# Mutations in a minibinder against the UPF0235 protein CHN51_01795

The starting minibinder, 76 residues long, covered a surface formed by two helical segments and their connecting loop on the UPF0235 protein CHN51_01795 from Sphingomonadales. Lysine and arginine gave this patch a positive charge, while the loop offered nonpolar surface. All structures and effects on binding described here were predicted by computation, and none was measured experimentally.

Target sequence: MARKTSFPPRSEMLSFIESGELTVKVTPNASDNSISLPGENGPAGILQIRVTATPENGKANAAVLKLLSKALGLPRTSLEIVRGGNARTKVISVPD

Starting binder sequence: SPYDSEEEIERNFAILLNIYYDLLKIKENGEKYSKARVLAGEEIAVRYRENERFSILVDAFDDLLEELIELEEQAQ

The predicted pose of the binder on its target:
């Protein structure tokens, strides 16, 4: 079975954008590249992102931005990590 | 987009392919790339990301773009 990245509905992910910013919690070194909504008891307003990339040398950051570009249908160069570059919780600037 | 004409799809494929090869030469020559040229390629890639005929070209373009971004960051 071919591995395929699946995303929550685009409209639900877009609802997490506040004032042109999107907050995500990143798990690097994961077994897959995926985006999920927080569970009922999870952190409100924070998308969960898993990437297979390692955290070193900005690899996880690049993987996160590439995955979000694909999921949201936005140009890769329109996305930028503005806070939390070295933290699990990151804030990403997104075009409105 | 699922509503584009066959002619429009073929035209956009050719445009993205040309952008890809231009950027590949720029990377290989160590030159700086045009942000406008990159954005033009990105807009086509976004439009056709789910079109199977574009899958190989879009993947190649996306990978090249990540390399160009990394190289630009290292040069700063």

Binder helix 2 lay along target G73 to T77, with binder E42 hydrogen-bonded to T77 and to the backbone of R76 and T77. Helix 3 presented acidic side chains to target K66 and R76. Each mutant was compared with the parent sequence, meaning the best design up to that point.

## E66->D + I69->E

In helix 3, binder E66 lay against target K66 and formed a salt bridge with R76, which binder I69 also touched. Predicted affinity fell sharply, and no reliable complex emerged. The shorter aspartate may have missed the arginine, or glutamate may have packed less well than isoleucine.

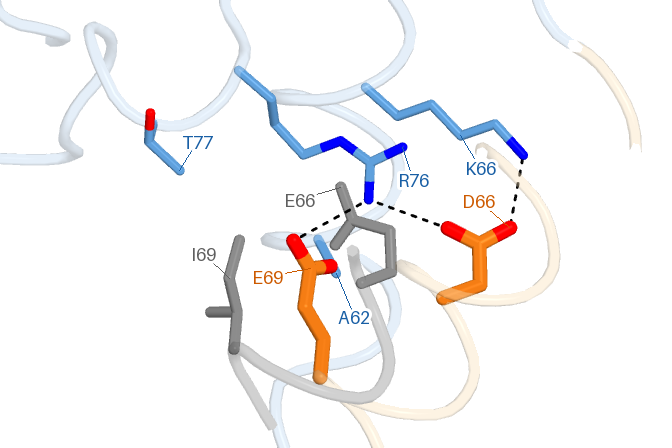
E66->D + I69->E beside target A62, K66, R76 and T77, with old side chains in gray, new ones in orange and target residues in blue. Here and below, any dashes link polar atoms that lie close in one sampled model; some don't hold up in repeat predictions, and the text doesn't count them.

## V38->Q

Binder V38, in helix 2, only grazed target T77. With glutamine, predicted affinity was lower and the binder's placement became uncertain. So marginal a contact did not readily explain the loss.

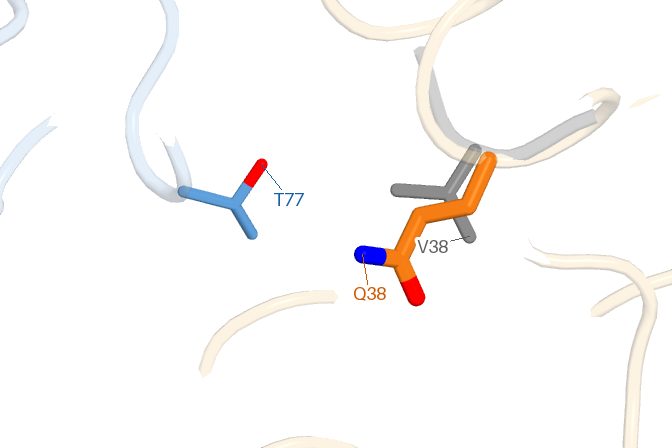
V38->Q near target T77.

## R49->E + E66->D

Binder R49 rested against target K70 from a loop, while binder E66 paired with target R76. The double mutant had much lower predicted affinity and no dependable binding mode. Although glutamate might complement a lysine, any such benefit was apparently outweighed.

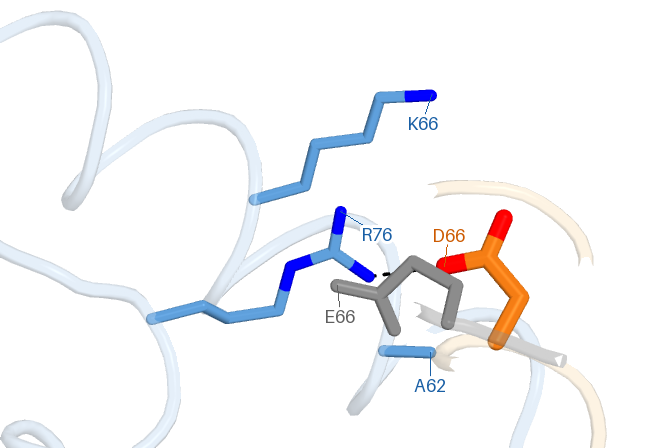
E66->D near target A62, K66 and R76.

## L39->V + S55->D

Binder L39 in helix 2 contacted target P75, whereas binder S55 in helix 3 had no consistent partner. Predicted affinity fell steeply, leaving the interface unresolved. Valine is shorter than leucine and less favorable in helices, so it may have loosened the proline contact, although the aspartate could also have contributed.

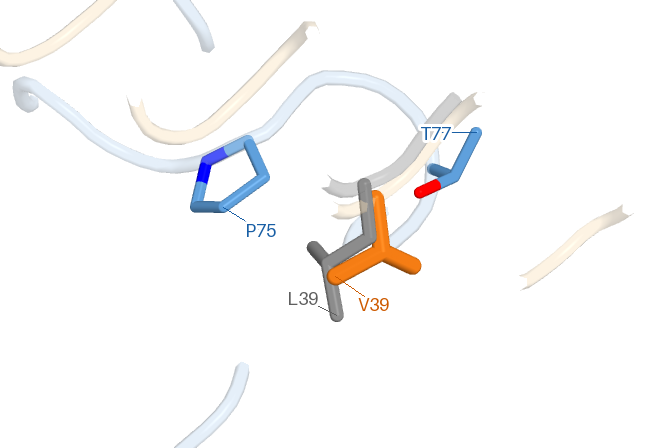
L39->V beside target P75 and T77.

## E66->Y

Tyrosine replaced the binder glutamate that met target K66 and R76. This change alone gave far lower predicted affinity, and the binder could not be placed reliably. A neutral ring cannot form a salt bridge, which suggested that pairing with R76 mattered.

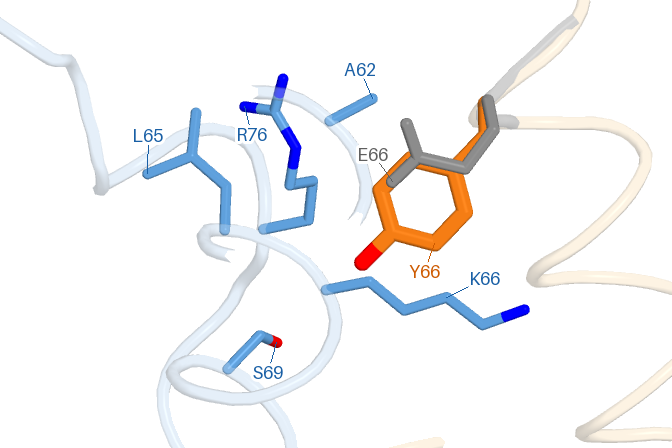
E66->Y among target A62, L65, K66, S69 and R76.

## E66->W

The same binder glutamate, the partner of target R76, became tryptophan. A large fall in predicted affinity followed, with no well-defined complex. A broader aromatic surface apparently could not substitute for the negative charge.

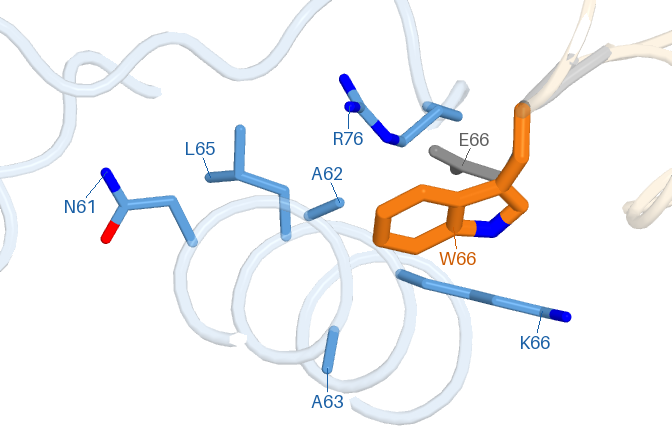
E66->W overlaid on the parent's pose, near target residues including A62, K66 and R76.

## L39->A + E66->Y

These mutations altered the binder's contacts with target P75 and with K66 and R76, respectively. Predicted affinity was much lower, and the binding geometry was uncertain. Alanine probably gave up nonpolar contact, but its cost was unclear because E66->Y had already caused a large loss alone.

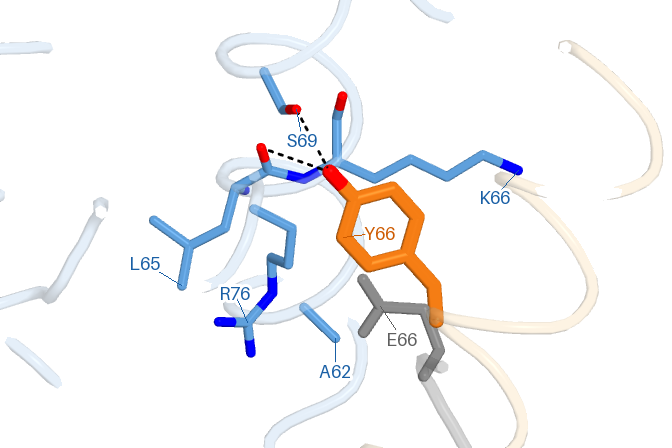
E66->Y with target A62, L65, K66, S69 and R76.

## V38->L + E66->D

Binder V38 sat at the edge of target T77, and binder E66 bridged to target R76. Predicted affinity fell markedly, without a credible docked arrangement. Every mutant containing E66->D had now fared poorly, hinting that reach mattered as well as charge, though that mutation had not been isolated.

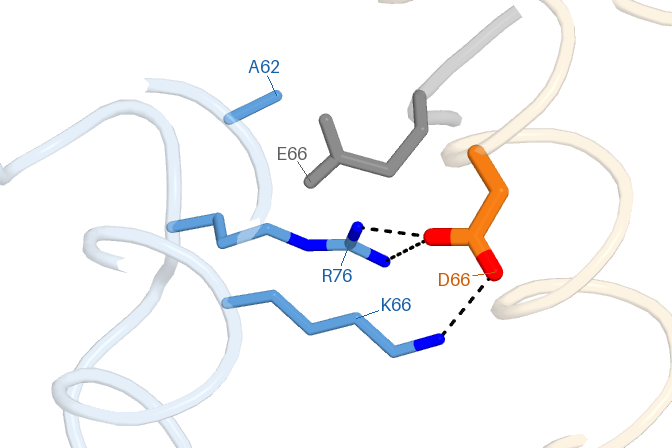
E66->D alongside target A62, K66 and R76.

## V46->N + R49->W

Binder V46 in helix 2 lay against target G73 and L74, and binder R49 against target K70. Predicted affinity rose, and this mutant became the parent sequence.

Binder N46 formed hydrogen bonds with target S69, K70 and the L74 backbone. Binder W49 kept the K70 contact and also reached T5 and F7 near the target's N terminus. Elsewhere, binder E42 gained packing against target R76, while binder E66 lost its packing against K66 and R76 but retained its salt bridge.

Asparagine plausibly satisfied polar groups where the target helix gave way to a loop, while the indole ring covered additional surface. Neither mutation could be credited separately.

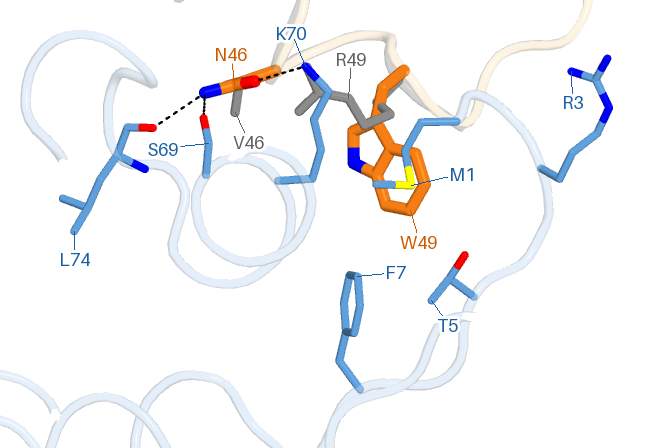
V46->N + R49->W, with the previous binder overlaid on the new pose, near target residues including T5, F7, S69, K70 and L74.

## L65->Y

Binder L65, in helix 3, nestled against target R76 and T77. Relative to the new parent sequence, predicted affinity was far lower, and no trustworthy interface was obtained. The longer, rigid tyrosine may not have fitted the space that leucine occupied.

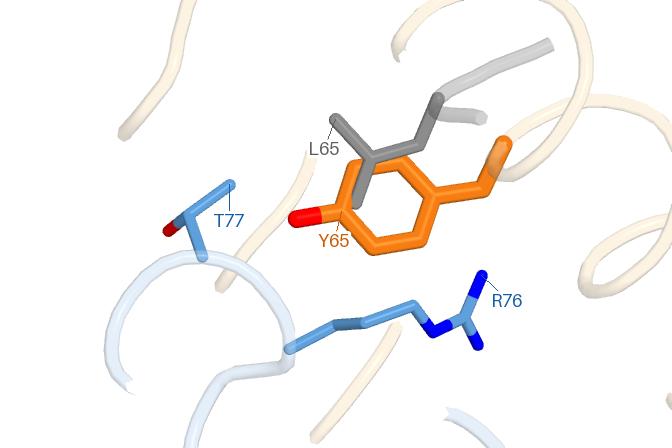
Binder L65->Y beside target R76 and T77.

## N46->S

Serine replaced binder N46, which had hydrogen-bonded to target S69, K70 and L74. Predicted affinity fell substantially, and the binder's position was ill defined. Polarity alone seemed insufficient, since a short hydroxyl side chain lacks the reach of an amide with separate donor and acceptor groups.

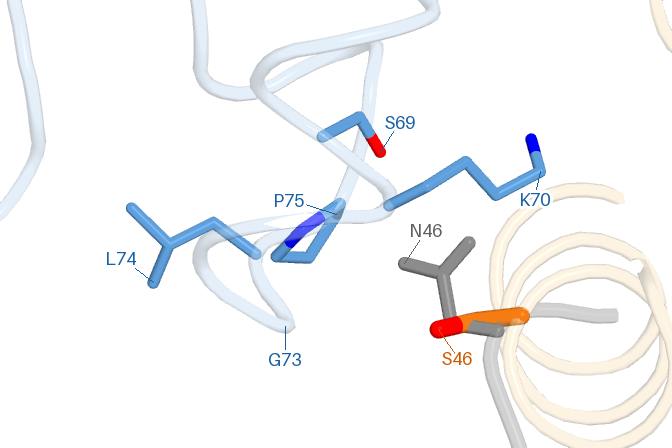
N46->S near target S69, K70, G73, L74 and P75.

## N46->A + E66->D

Binder N46 supplied hydrogen bonds around target S69, K70 and L74, and binder E66 a salt bridge to target R76. Changing both left predicted affinity much lower, with no convincing complex. Alanine has no side-chain hydrogen-bonding group and aspartate is shorter than glutamate, so both sites may have suffered.

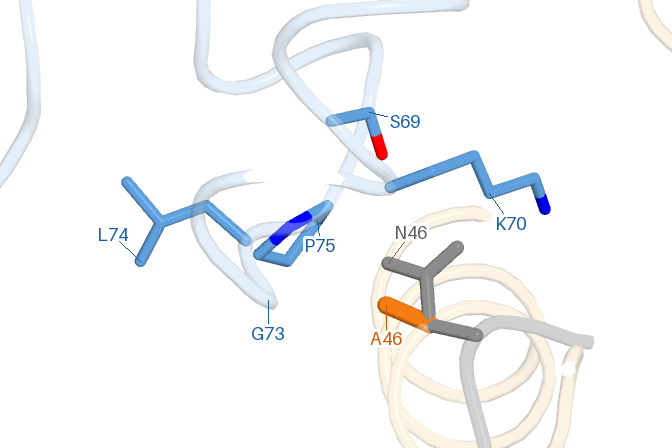
N46->A near target S69, K70, G73, L74 and P75.

## A45->I + D62->N

Binder A45 in helix 2 brushed target K70, while binder D62 in helix 3 formed a salt bridge with that lysine and touched target K66. Predicted affinity fell heavily, and the new contacts could not be assigned. Either loss of the charge pair or crowding by isoleucine could have been responsible.

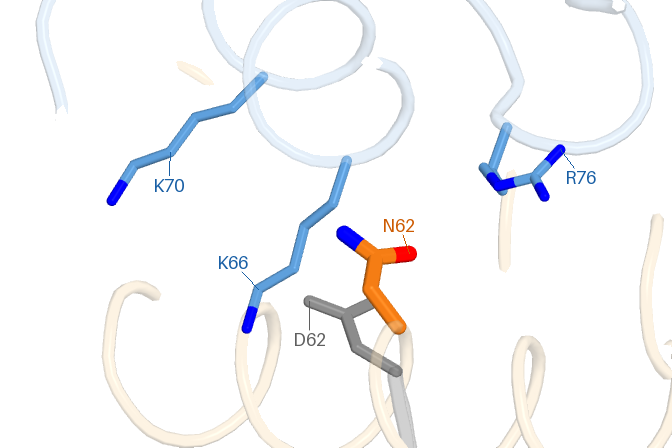
D62->N beside target K66, K70 and R76.

## E50->P + V58->I

Binder loop residue E50 made glancing contact with target A2 and T5, as did binder V58 in helix 3 with target K70. Predicted affinity was far lower. P50 had no persistent partner, and I58 still only skimmed K70. These small differences did not explain the result, although proline may have distorted the loop carrying binder W49.

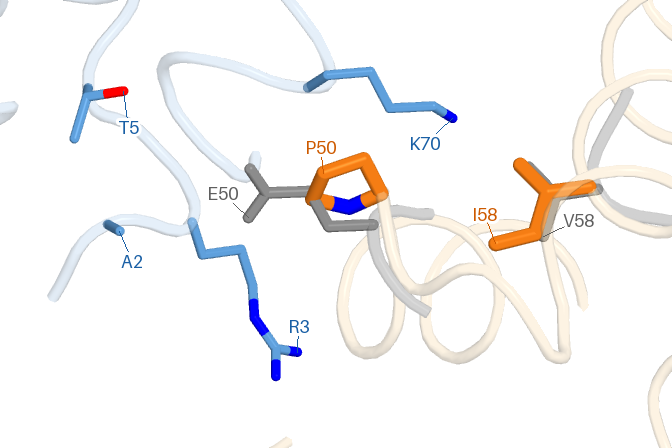
E50->P + V58->I with target A2, R3, T5 and K70.

## L39->F

Phenylalanine replaced the binder leucine that rested on target P75. The fall in predicted affinity was large. F39 still contacted the proline, but binder E42 lost its packing against target T77, suggesting that the bulkier ring disturbed the neighboring fit.

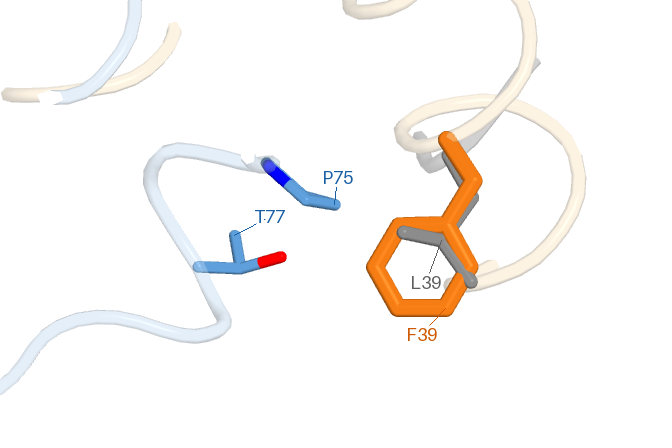
L39->F next to target P75 and T77.

## E42->K + S55->N

Binder E42 lay across target P75 to T77 and hydrogen-bonded to R76 and T77, while binder S55 touched target A2 in this parent sequence. Predicted affinity fell sharply, and the modelled arrangement was unreliable. Lysine cannot accept hydrogen bonds as a carboxylate does and may have repelled R76, but an effect of S55->N could not be excluded.

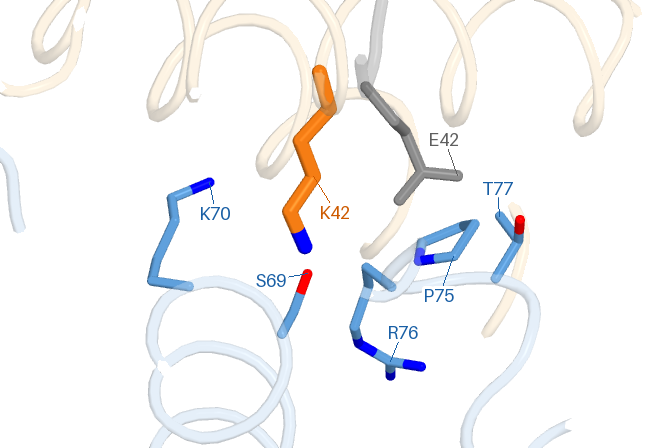
E42->K overlaid on the parent's pose, with target S69, K70, P75, R76 and T77.

## N46->A

Binder N46, the partner of target S69, K70 and L74, became alanine with no accompanying mutation. Predicted affinity was much lower, and no clear binding mode remained. Together with the serine result, this pointed to a need for the amide's hydrogen bonds in this parent sequence.

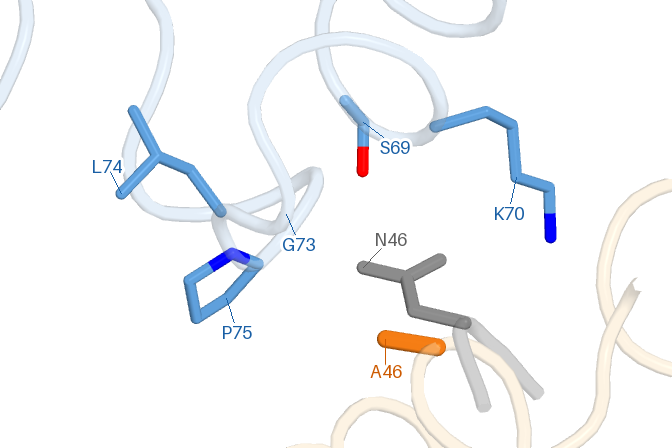
N46->A among target S69, K70, G73, L74 and P75.

## S55->M

Methionine replaced binder S55, which had contacted target A2 from helix 3. Predicted affinity rose, and the mutation was retained. M55 lay against target R3, and binder W49 gained both packing and a backbone hydrogen bond with that arginine. The long, flexible methionine probably suited the aliphatic part of R3 and helped settle the target's N-terminal segment against the binder.

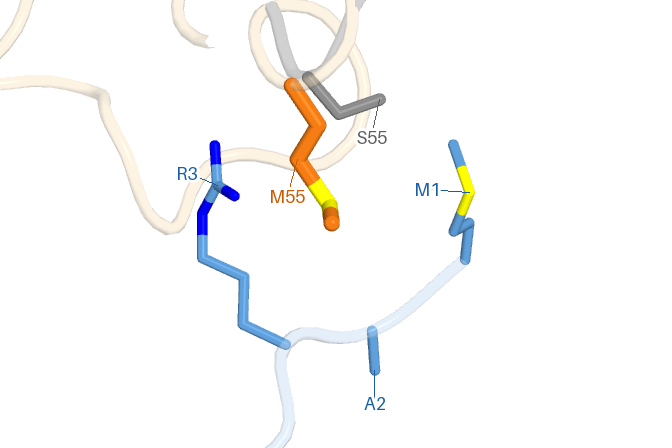
S55->M beside target M1, A2 and R3.

## V46->N + R49->W + S55->M

The best design carried these three mutations, and its predicted affinity was far higher than that of the starting binder. Its interface was modelled with confidence and included a salt bridge between binder D59 and target R3.

Final binder sequence: SPYDSEEEIERNFAILLNIYYDLLKIKENGEKYSKARVLAGEEIANRYWENERFMILVDAFDDLLEELIELEEQAQ

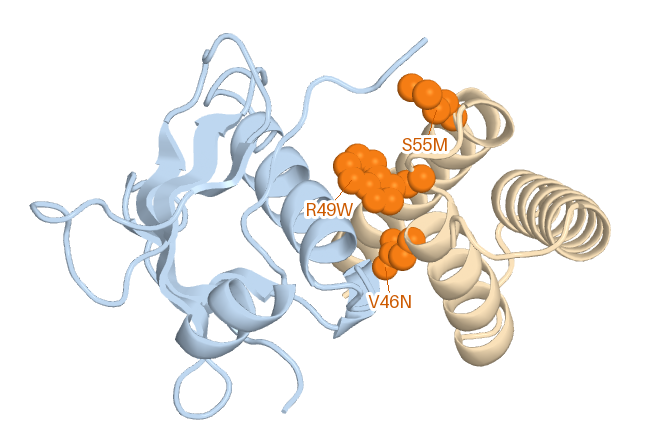
The final complex, with the target in pale blue, the binder in pale orange and the side chains from V46->N + R49->W + S55->M as orange spheres.

## What the predictions favored on this surface

The predictions favored acidic binder residues opposite the target's basic ones: E66 with R76, D62 with K70 and D59 with R3. Single mutations supported this only for E66. Around the target loop, the preferred side chains could hydrogen-bond to backbone, namely the carboxylate of binder E42 and the amide of binder N46.

Nonpolar contacts appeared to depend on size. Aliphatic binder residues L39, L65 and I69 suited target P75 to T77, whereas the target's N-terminal segment accommodated a large aromatic at binder position 49 and methionine at 55.

The predictions argued against the aromatic replacements tried at binder positions 39, 65 and 66, and against shrinking N46. Shortening E66, neutralizing D62, reversing the charge of E42 and placing proline at position 50 were also disfavored, with less certainty because each was tested only alongside another mutation.